# Shaping a Minibinder Against a RiboL-PSP-HEPN Domain-Containing Protein

A tryptophan near the end of the target chain offers a binder both a broad aromatic face and a hydrogen bond donor. The target is a RiboL-PSP-HEPN domain-containing protein from Planctomycetia, and its partner here is a helical minibinder of 64 residues.

Target sequence: MSRIKAVEREYAAIRMGTDRLLGAVNEDPSLLDGRVSRRDIRTASANLEGTFLVRIFSELETALQHFIRASGLRRPGTTESLVNRVRARGHIPQAEADAVHRVREYRNVLVHDRANPAPVVTIRQATRALCTFLSLVQWLW

Starting binder: MTFAELVKANEPHIRQMMSDEREYREFVAFSDRQVEATGGRSPGSRRAQFLRYLAEFRAAQAAR

Predicted structure:
Amino acid sequence: MSRIKAVEREYAAIRMGTDRLLGAVNEDPSLLDGRVSRRDIRTASANLEGTFLVRIFSELETALQHFIRASGLRRPGTTESLVNRVRARGHIPQAEADAVHRVREYRNVLVHDRANPAPVVTIRQATRALCTFLSLVQWLW
Amino acid sequence: MTFAELVKANEPHIRQMMSDEREYREFVAFSDRQVEATGGRSPGSRRAQFLRYLAEFRAAQAAR
Repeated sequence: MSRIKAVEREYAAIRMGTDRLLGAVNEDPSLLDGRVSRRDIRTASANLEGTFLVRIFSELETALQHFIRASGLRRPGTTESLVNRVRARGHIPQAEADAVHRVREYRNVLVHDRANPAPVVTIRQATRALCTFLSLVQWLW
Repeated sequence: MTFAELVKANEPHIRQMMSDEREYREFVAFSDRQVEATGGRSPGSRRAQFLRYLAEFRAAQAAR
């Protein structure tokens, strides 16, 4: 089972828990222990997908770095260069690397909190793009 | 080796590319239709055939 899909399932579990907690607190505010407000729960819920998308992308980075290291190659200085080098060495179709770069660009928007030209990427779309690329690396390398 | 044999031999990698069991079955069904439409003939290697069908499958998903 890929680590990327494991993180996506973790997101699904926490999403379920967060949604149910918010519902329960709406019915009985005394469930809160004073350290966490209803607003904190809403904010966490709103940011959950983006937080997990960043984690999923980190799993791809770690996996690609392991491939580069195992091949005796020096790690490229940027994630963009890392993806490009792995694509080229693995003869992976450019369209798959392009999909990874769309996720990378959106992840950068999330991390840097910048006014955004990058299209939104859902966690499902990210998982598809990253798992496809990584699986092709594992198969074709 | 046949395309079907390639798919069977590489099932773990192909499943990893798919979001879930449903999408995996959809891809297999899609690729079976492409094989049938060509009468079992396709230019190039079975790996090249797989990559082409994957790209077509993704394009078809985007169009829905």

Every structure and binding verdict below is a prediction drawn from a modeled interface, with nothing measured.

The tryptophan, target W139, is surrounded by binder L6, N10, H13 and M17 from helix 1 and F50 from helix 3. The target also presents nonpolar P93, L136 and L140, polar T132, S135 and Q138, and basic K5, R124 and R128. Each candidate is made from the template, the best design so far, and replaces it only if predicted to bind better.

## Candidate 1: L6A and R47Q

The changes are L6A and R47Q, and the predicted verdict is strongly destabilizing for binding. In the template, binder L6 lies against target W139, and binder R47 against target L140. Both replacements are shorter and may leave this nonpolar surface uncovered, but the candidate cannot be placed reliably, and neither change can be blamed alone.

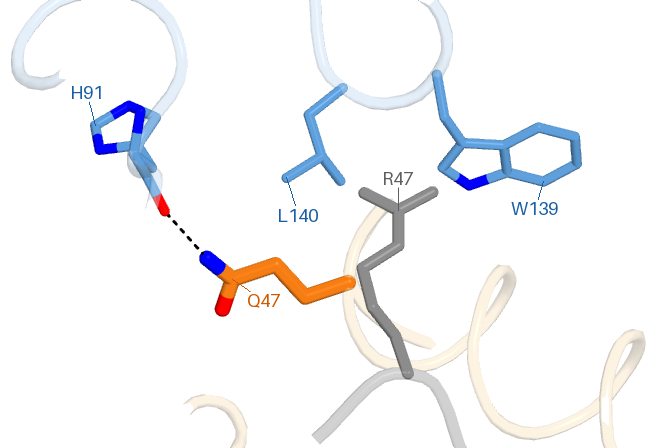
R47Q near target H91, W139 and L140, with the old side chain gray, the new one orange and target residues blue. These views use one predicted model apiece and draw its polar contacts as dashes; the text counts only contacts that most of the models share.

## Candidate 2: I14V and Q16L

With I14V and Q16L in helix 1, predicted binding improves over the template. Binder I14 only grazes target S135, whereas V14 rests on target W139. L16 gives up glutamine's contact with target S2 and hydrogen bond to target Q138, but keeps the contact with S135 and backbone hydrogen bond to K5. Binder Q61 gains a hydrogen bond to target R128. Better nonpolar packing may outweigh the losses, and both changes enter the template.

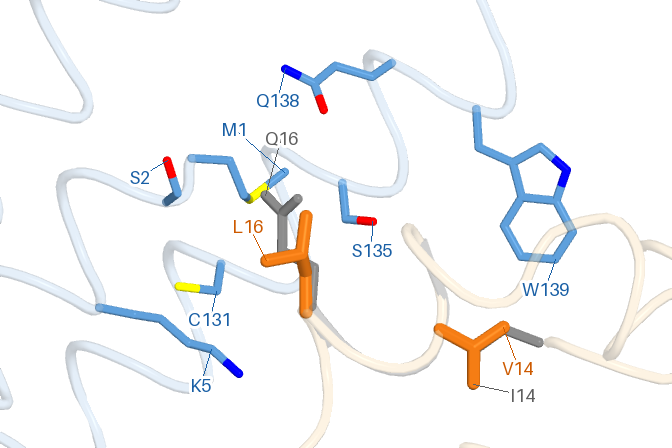
Q16L and I14V with target S2, K5, S135, Q138 and W139.

## Candidate 3: L51M and R58Y

For L51M with R58Y, the computed result is a large loss of binding. In the template's helix 3, L51 touches target P93 and L136, while R58 lies along target R128 and hydrogen bonds to target T132. A rigid ring may be unable to follow arginine's path, though no dependable arrangement emerges to show this.

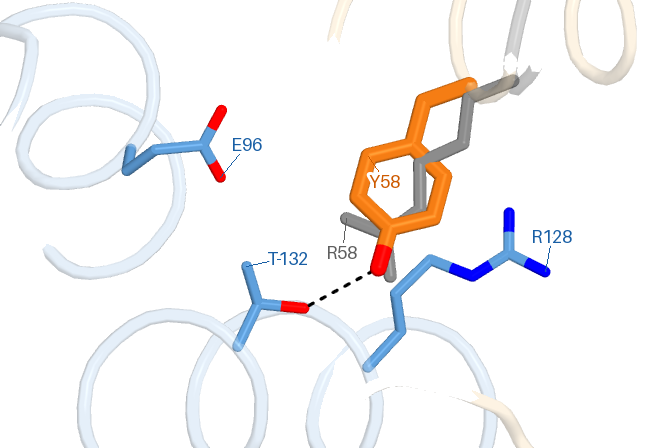
R58Y beside target E96, R128 and T132.

## Candidate 4: L54M

With L54M applied, binding is expected to be greatly reduced. Binder L54, in helix 3, just brushes target T132, and M54 makes no consistent contact with the target. So small a difference does not explain the loss; the branched leucine may help support the binder's own fold.

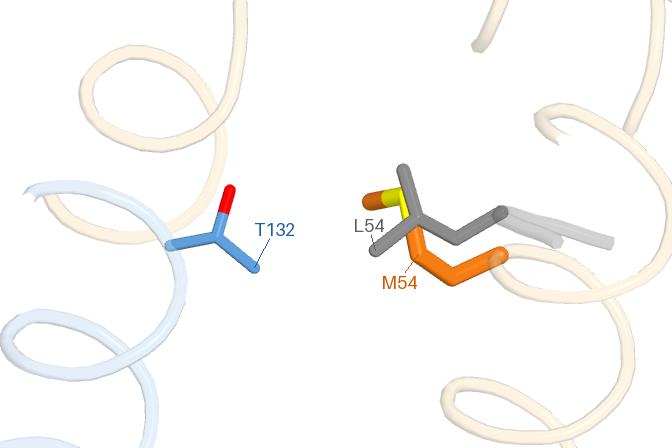
L54M next to target T132.

## Candidate 5: R47F

R47F raises predicted affinity above that of the template. From helix 3, the arginine touches only target L140, while phenylalanine spans target L136, W139 and L140. Binder L51 loses its contact with target L136. This change comes alone, so it earns the credit, probably because an uncharged ring suits a patch of leucine and tryptophan. F47 is carried forward.

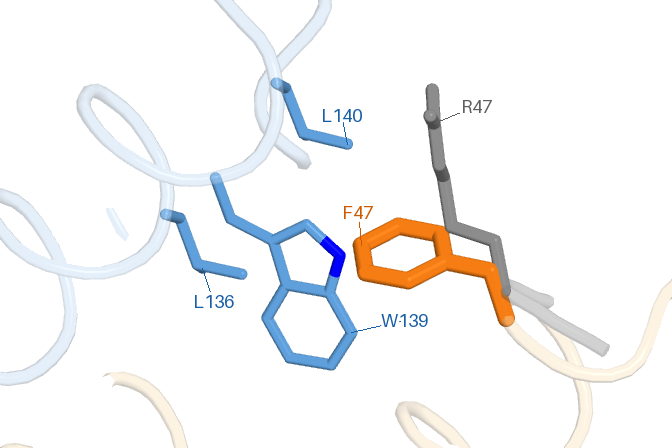
R47F among target L136, W139 and L140.

## Candidate 6: H13D and F47M

The binder with H13D and F47M is predicted to be a far weaker hit than the template. D13 keeps the backbone hydrogen bond to target S135 and the contact with W139, but loses target Q138. M47 still meets target W139 and L140, leaving target L136 to binder L51. Thinner packing and a charge beside the tryptophan could both contribute.

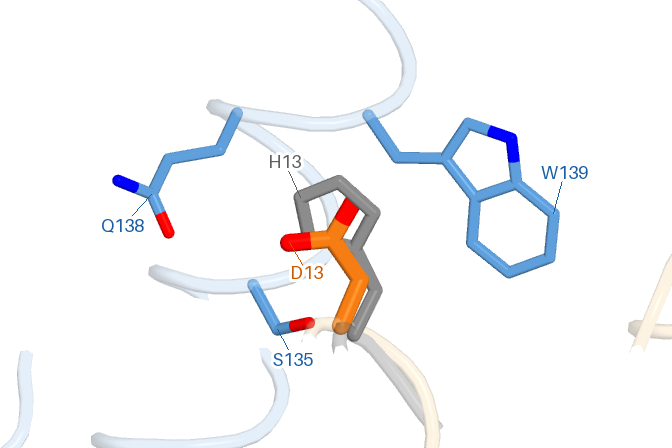
H13D with target S135, Q138 and W139.

## Candidate 7: N10Y and S19E

For N10Y and S19E, the modeled verdict is strongly destabilizing for binding. Y10 still touches target W139 but lacks asparagine's hydrogen bond to it. In the binder's loop, S19 hardly reaches target K5 and R124, whereas E19 forms a salt bridge with R124. Binder Q61 loses its bond to target R128. The new ion pair apparently cannot offset the other differences.

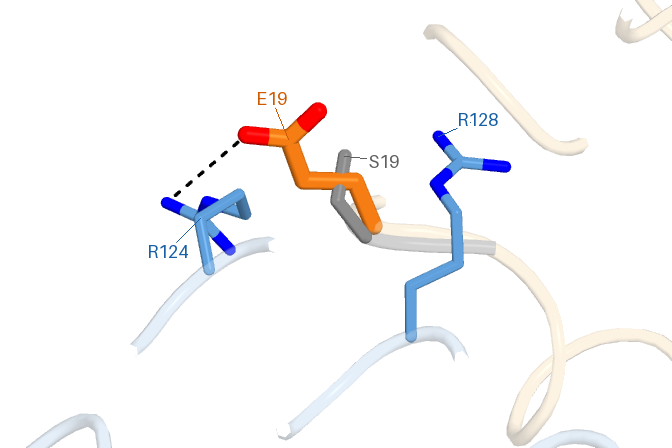
S19E near target R124 and R128.

## Candidate 8: R58D

With R58D, predicted binding deteriorates sharply. Binder R58 sits close to the like charge of target R128, and D58 turns that pairing into a salt bridge. Binder M17 also gains a backbone hydrogen bond to target R128. However, the hydrogen bond to target T132 disappears, as does binder L6's contact with target W139. Arginine's reach and its effect on how the binder sits may matter more than charge matching.

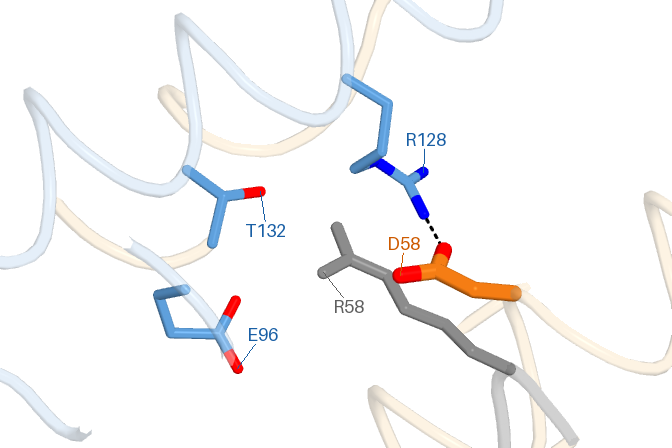
R58D with target E96, R128 and T132.

## Candidate 9: F47A and L51Y

When F47A and L51Y are examined together, the result is a large predicted loss of binding. The model finds no trustworthy placement. Alanine removes the ring that covers target L136, W139 and L140, and tyrosine may crowd target P93, where binder L51 rests.

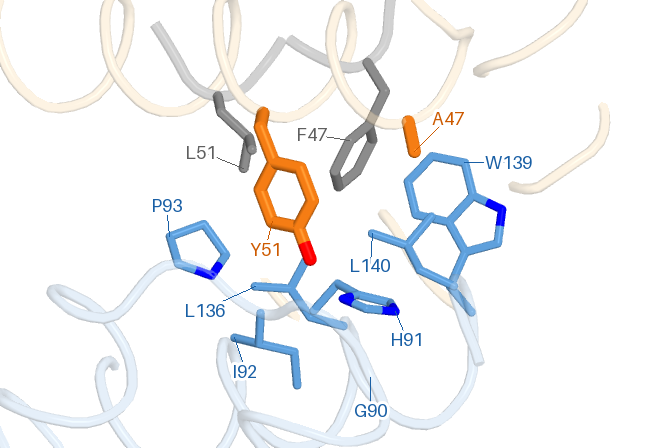
L51Y and F47A facing target P93, L136, W139 and L140.

## Candidate 10: L6H and H13F

Applying L6H and H13F is expected to reduce binding severely. Both binder positions border target W139 in the template. H6 makes a nonpolar contact more polar, and F13 removes hydrogen bonding groups near target Q138. Either might disturb helix 1's fit, but the candidate's position is too uncertain to tell.

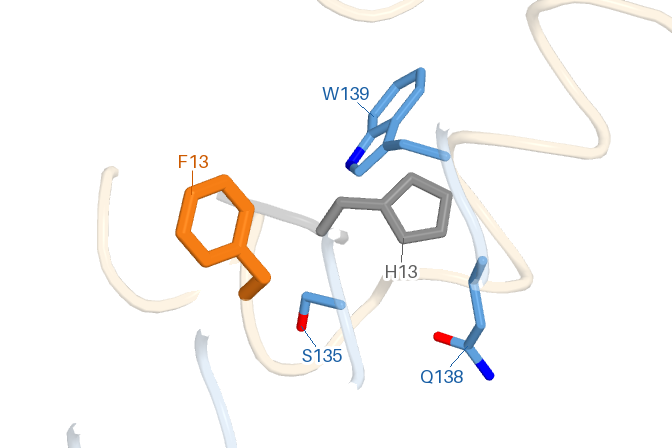
H13F beside target S135, Q138 and W139.

## Candidate 11: F47M and L51V

F47M with L51V leaves predicted affinity diminished. V51 preserves the contact with target P93, but M47 holds only target L140, giving up L136 and W139. A flexible chain seems to cover this patch less well than a ring, although the shorter valine may share responsibility.

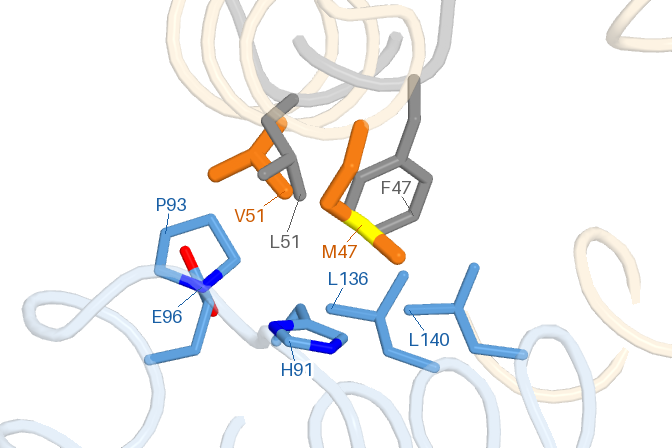
F47M and L51V near target P93, L136 and L140, with the old binder laid onto the new pose.

## Candidate 12: F47L and R58K

The binder carrying F47L and R58K is modeled as a much weaker hit, with no well-defined place on the target. Each change keeps the general chemistry. Yet leucine offers less surface to target L136, W139 and L140, and lysine lacks arginine's flat guanidinium group beside target R128 and T132. Shape may therefore matter at one or both positions.

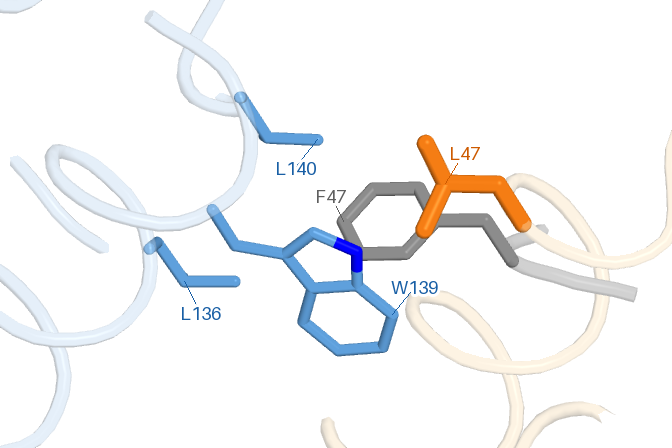
F47L with target L136, W139 and L140.

## Candidate 13: L16G and L54K

The pair L16G and L54K is predicted to destabilize binding heavily, and its contacts cannot be read with confidence. Glycine removes the side chain resting on target S135 and tends to loosen helices. Lysine puts a charge where binder L54 skims target T132, possibly upsetting the packing of helix 3.

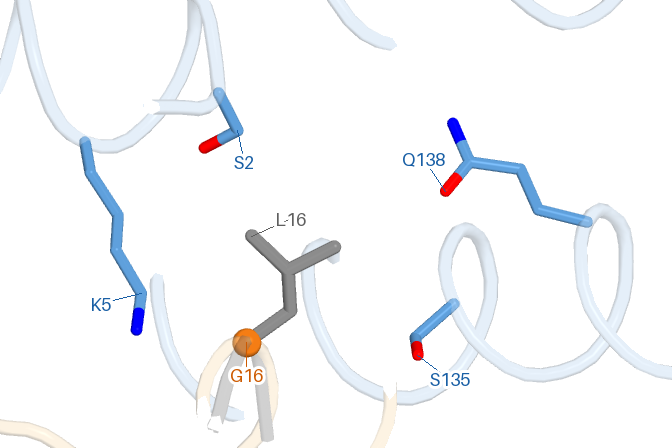
L16G near target K5, S135 and Q138, with the variant laid onto the template's pose.

## Candidate 14: F50M and R58I

With F50M and R58I, computed binding deteriorates steeply. Methionine replaces a ring that meets target W139, and isoleucine's side chain cannot make R58's hydrogen bond to target T132. Helix 3 plausibly loses support at both places, though the model settles on no reliable complex.

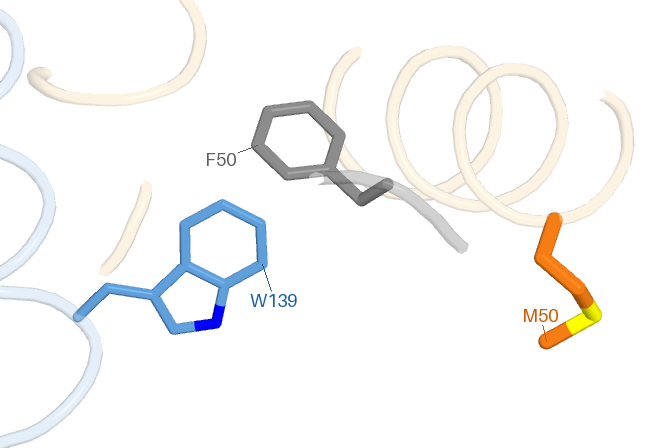
F50M beside target W139, with the variant overlaid on the template's pose.

## Candidate 15: L6F and L54P

For L6F with L54P, the predicted result is a large loss of binding. Proline lacks the backbone hydrogen that a helix needs and may distort helix 3, while phenylalanine adds bulk beside target W139. The placement is uncertain, and the two effects cannot be separated.

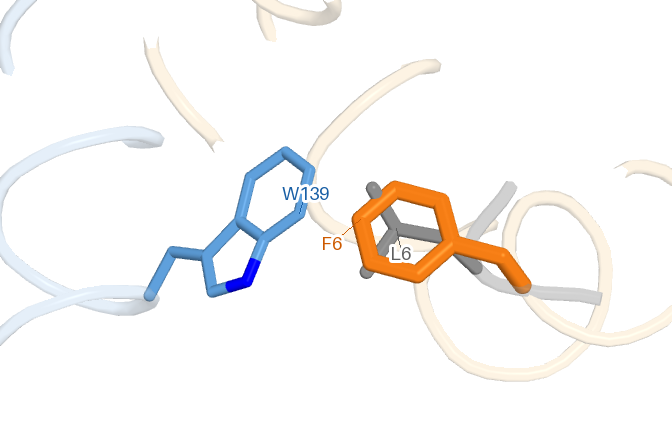
L6F beside target W139, with the variant set onto the template's pose.

## Candidate 16: R15G and M17Y

With R15G and M17Y applied, expected binding is greatly reduced, and no convincing bound arrangement appears. Binder M17 nestles among target T132, S135, L136 and W139, where a stiff tyrosine may not fit. Binder R15 bonds to target K5 through its backbone, which glycine retains but could make too mobile.

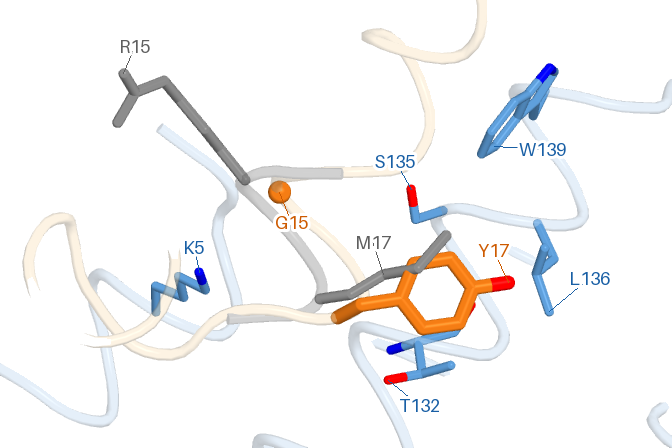
M17Y and R15G with target K5, T132, S135, L136 and W139, the variant laid onto the template's pose.

## Candidate 17: F47R and L51I

F47R with L51I leaves predicted affinity far below the template's. I51 still touches target P93, but the restored arginine meets only target L140, losing L136 and W139. This agrees with the earlier gain from R47F alone, although isoleucine may add a cost of its own.

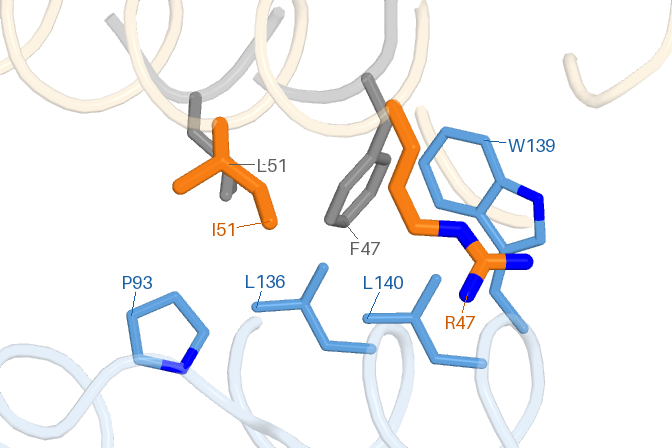
F47R and L51I with target P93, L136, W139 and L140.

## Candidate 18: H13N and S19D

The binder with H13N and S19D is predicted to be a stronger hit than the template. N13 loses target Q138 but keeps the contact with W139 and the backbone hydrogen bond to S135, and adds a bond to that serine's backbone. In the loop, D19 turns a marginal contact into salt bridges with target R124 and R128. Binder L16 now also leans on target K5, while binder Q61 loses its bond to target R128. Either change could drive the gain, and both are kept.

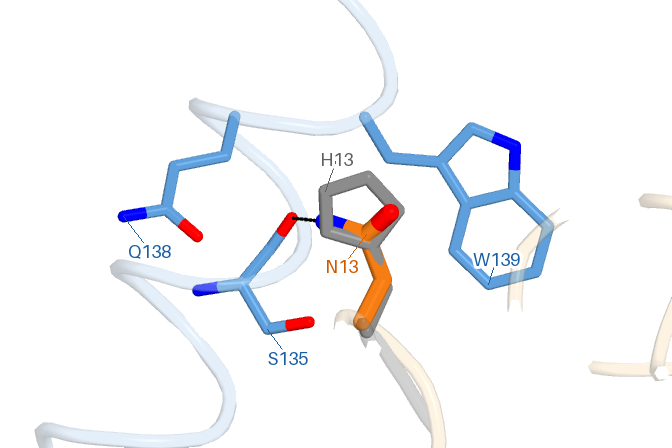
H13N with target S135, Q138 and W139.

## The design with H13N, I14V, Q16L, S19D and R47F

Candidate 18 is the best design overall. It is predicted to bind far better than the starting binder, and its interface is modeled with confidence.

Final binder: MTFAELVKANEPNVRLMMDDEREYREFVAFSDRQVEATGGRSPGSRFAQFLRYLAEFRAAQAAR

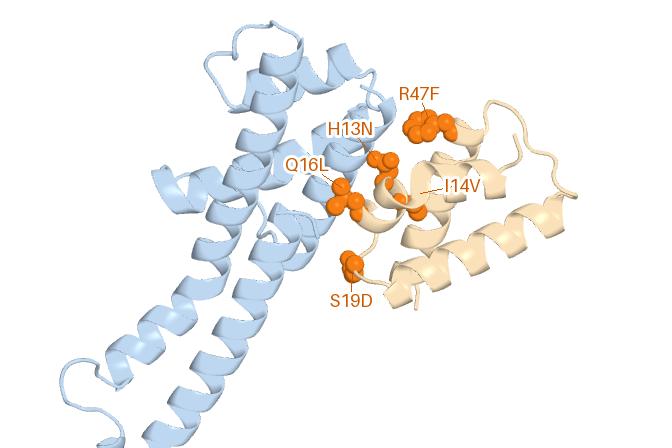
The whole final complex, with the target pale blue, the binder pale orange and side chains that differ from the start as orange spheres.

The predictions favor a largely nonpolar collar around target W139, built from binder L6, V14, M17, F47 and F50, with N10 supplying a hydrogen bond. The clearest evidence is for an aromatic ring at binder position 47, which also covers target L136 and L140.

Around that collar, they favor an intact end to helix 1, where binder R15, L16 and the adjoining M18 make backbone hydrogen bonds to target K5. Binder L16 and a neutral amide at position 13 suit the area around target S135, while acidic D19 and E23 answer the target's arginines. The support for N13, V14, L16 and D19 comes only from paired changes.

The predictions also favor keeping binder L54, despite its slight contact, and R58, whose long side chain reaches target T132. Methionine at 54 and aspartate at 58 are each costly alone, even though the aspartate makes a salt bridge. Paired changes argue more tentatively against smaller side chains at binder position 47, replacements for L6, N10, M17, F50 or L51, and glycine or proline within the helices.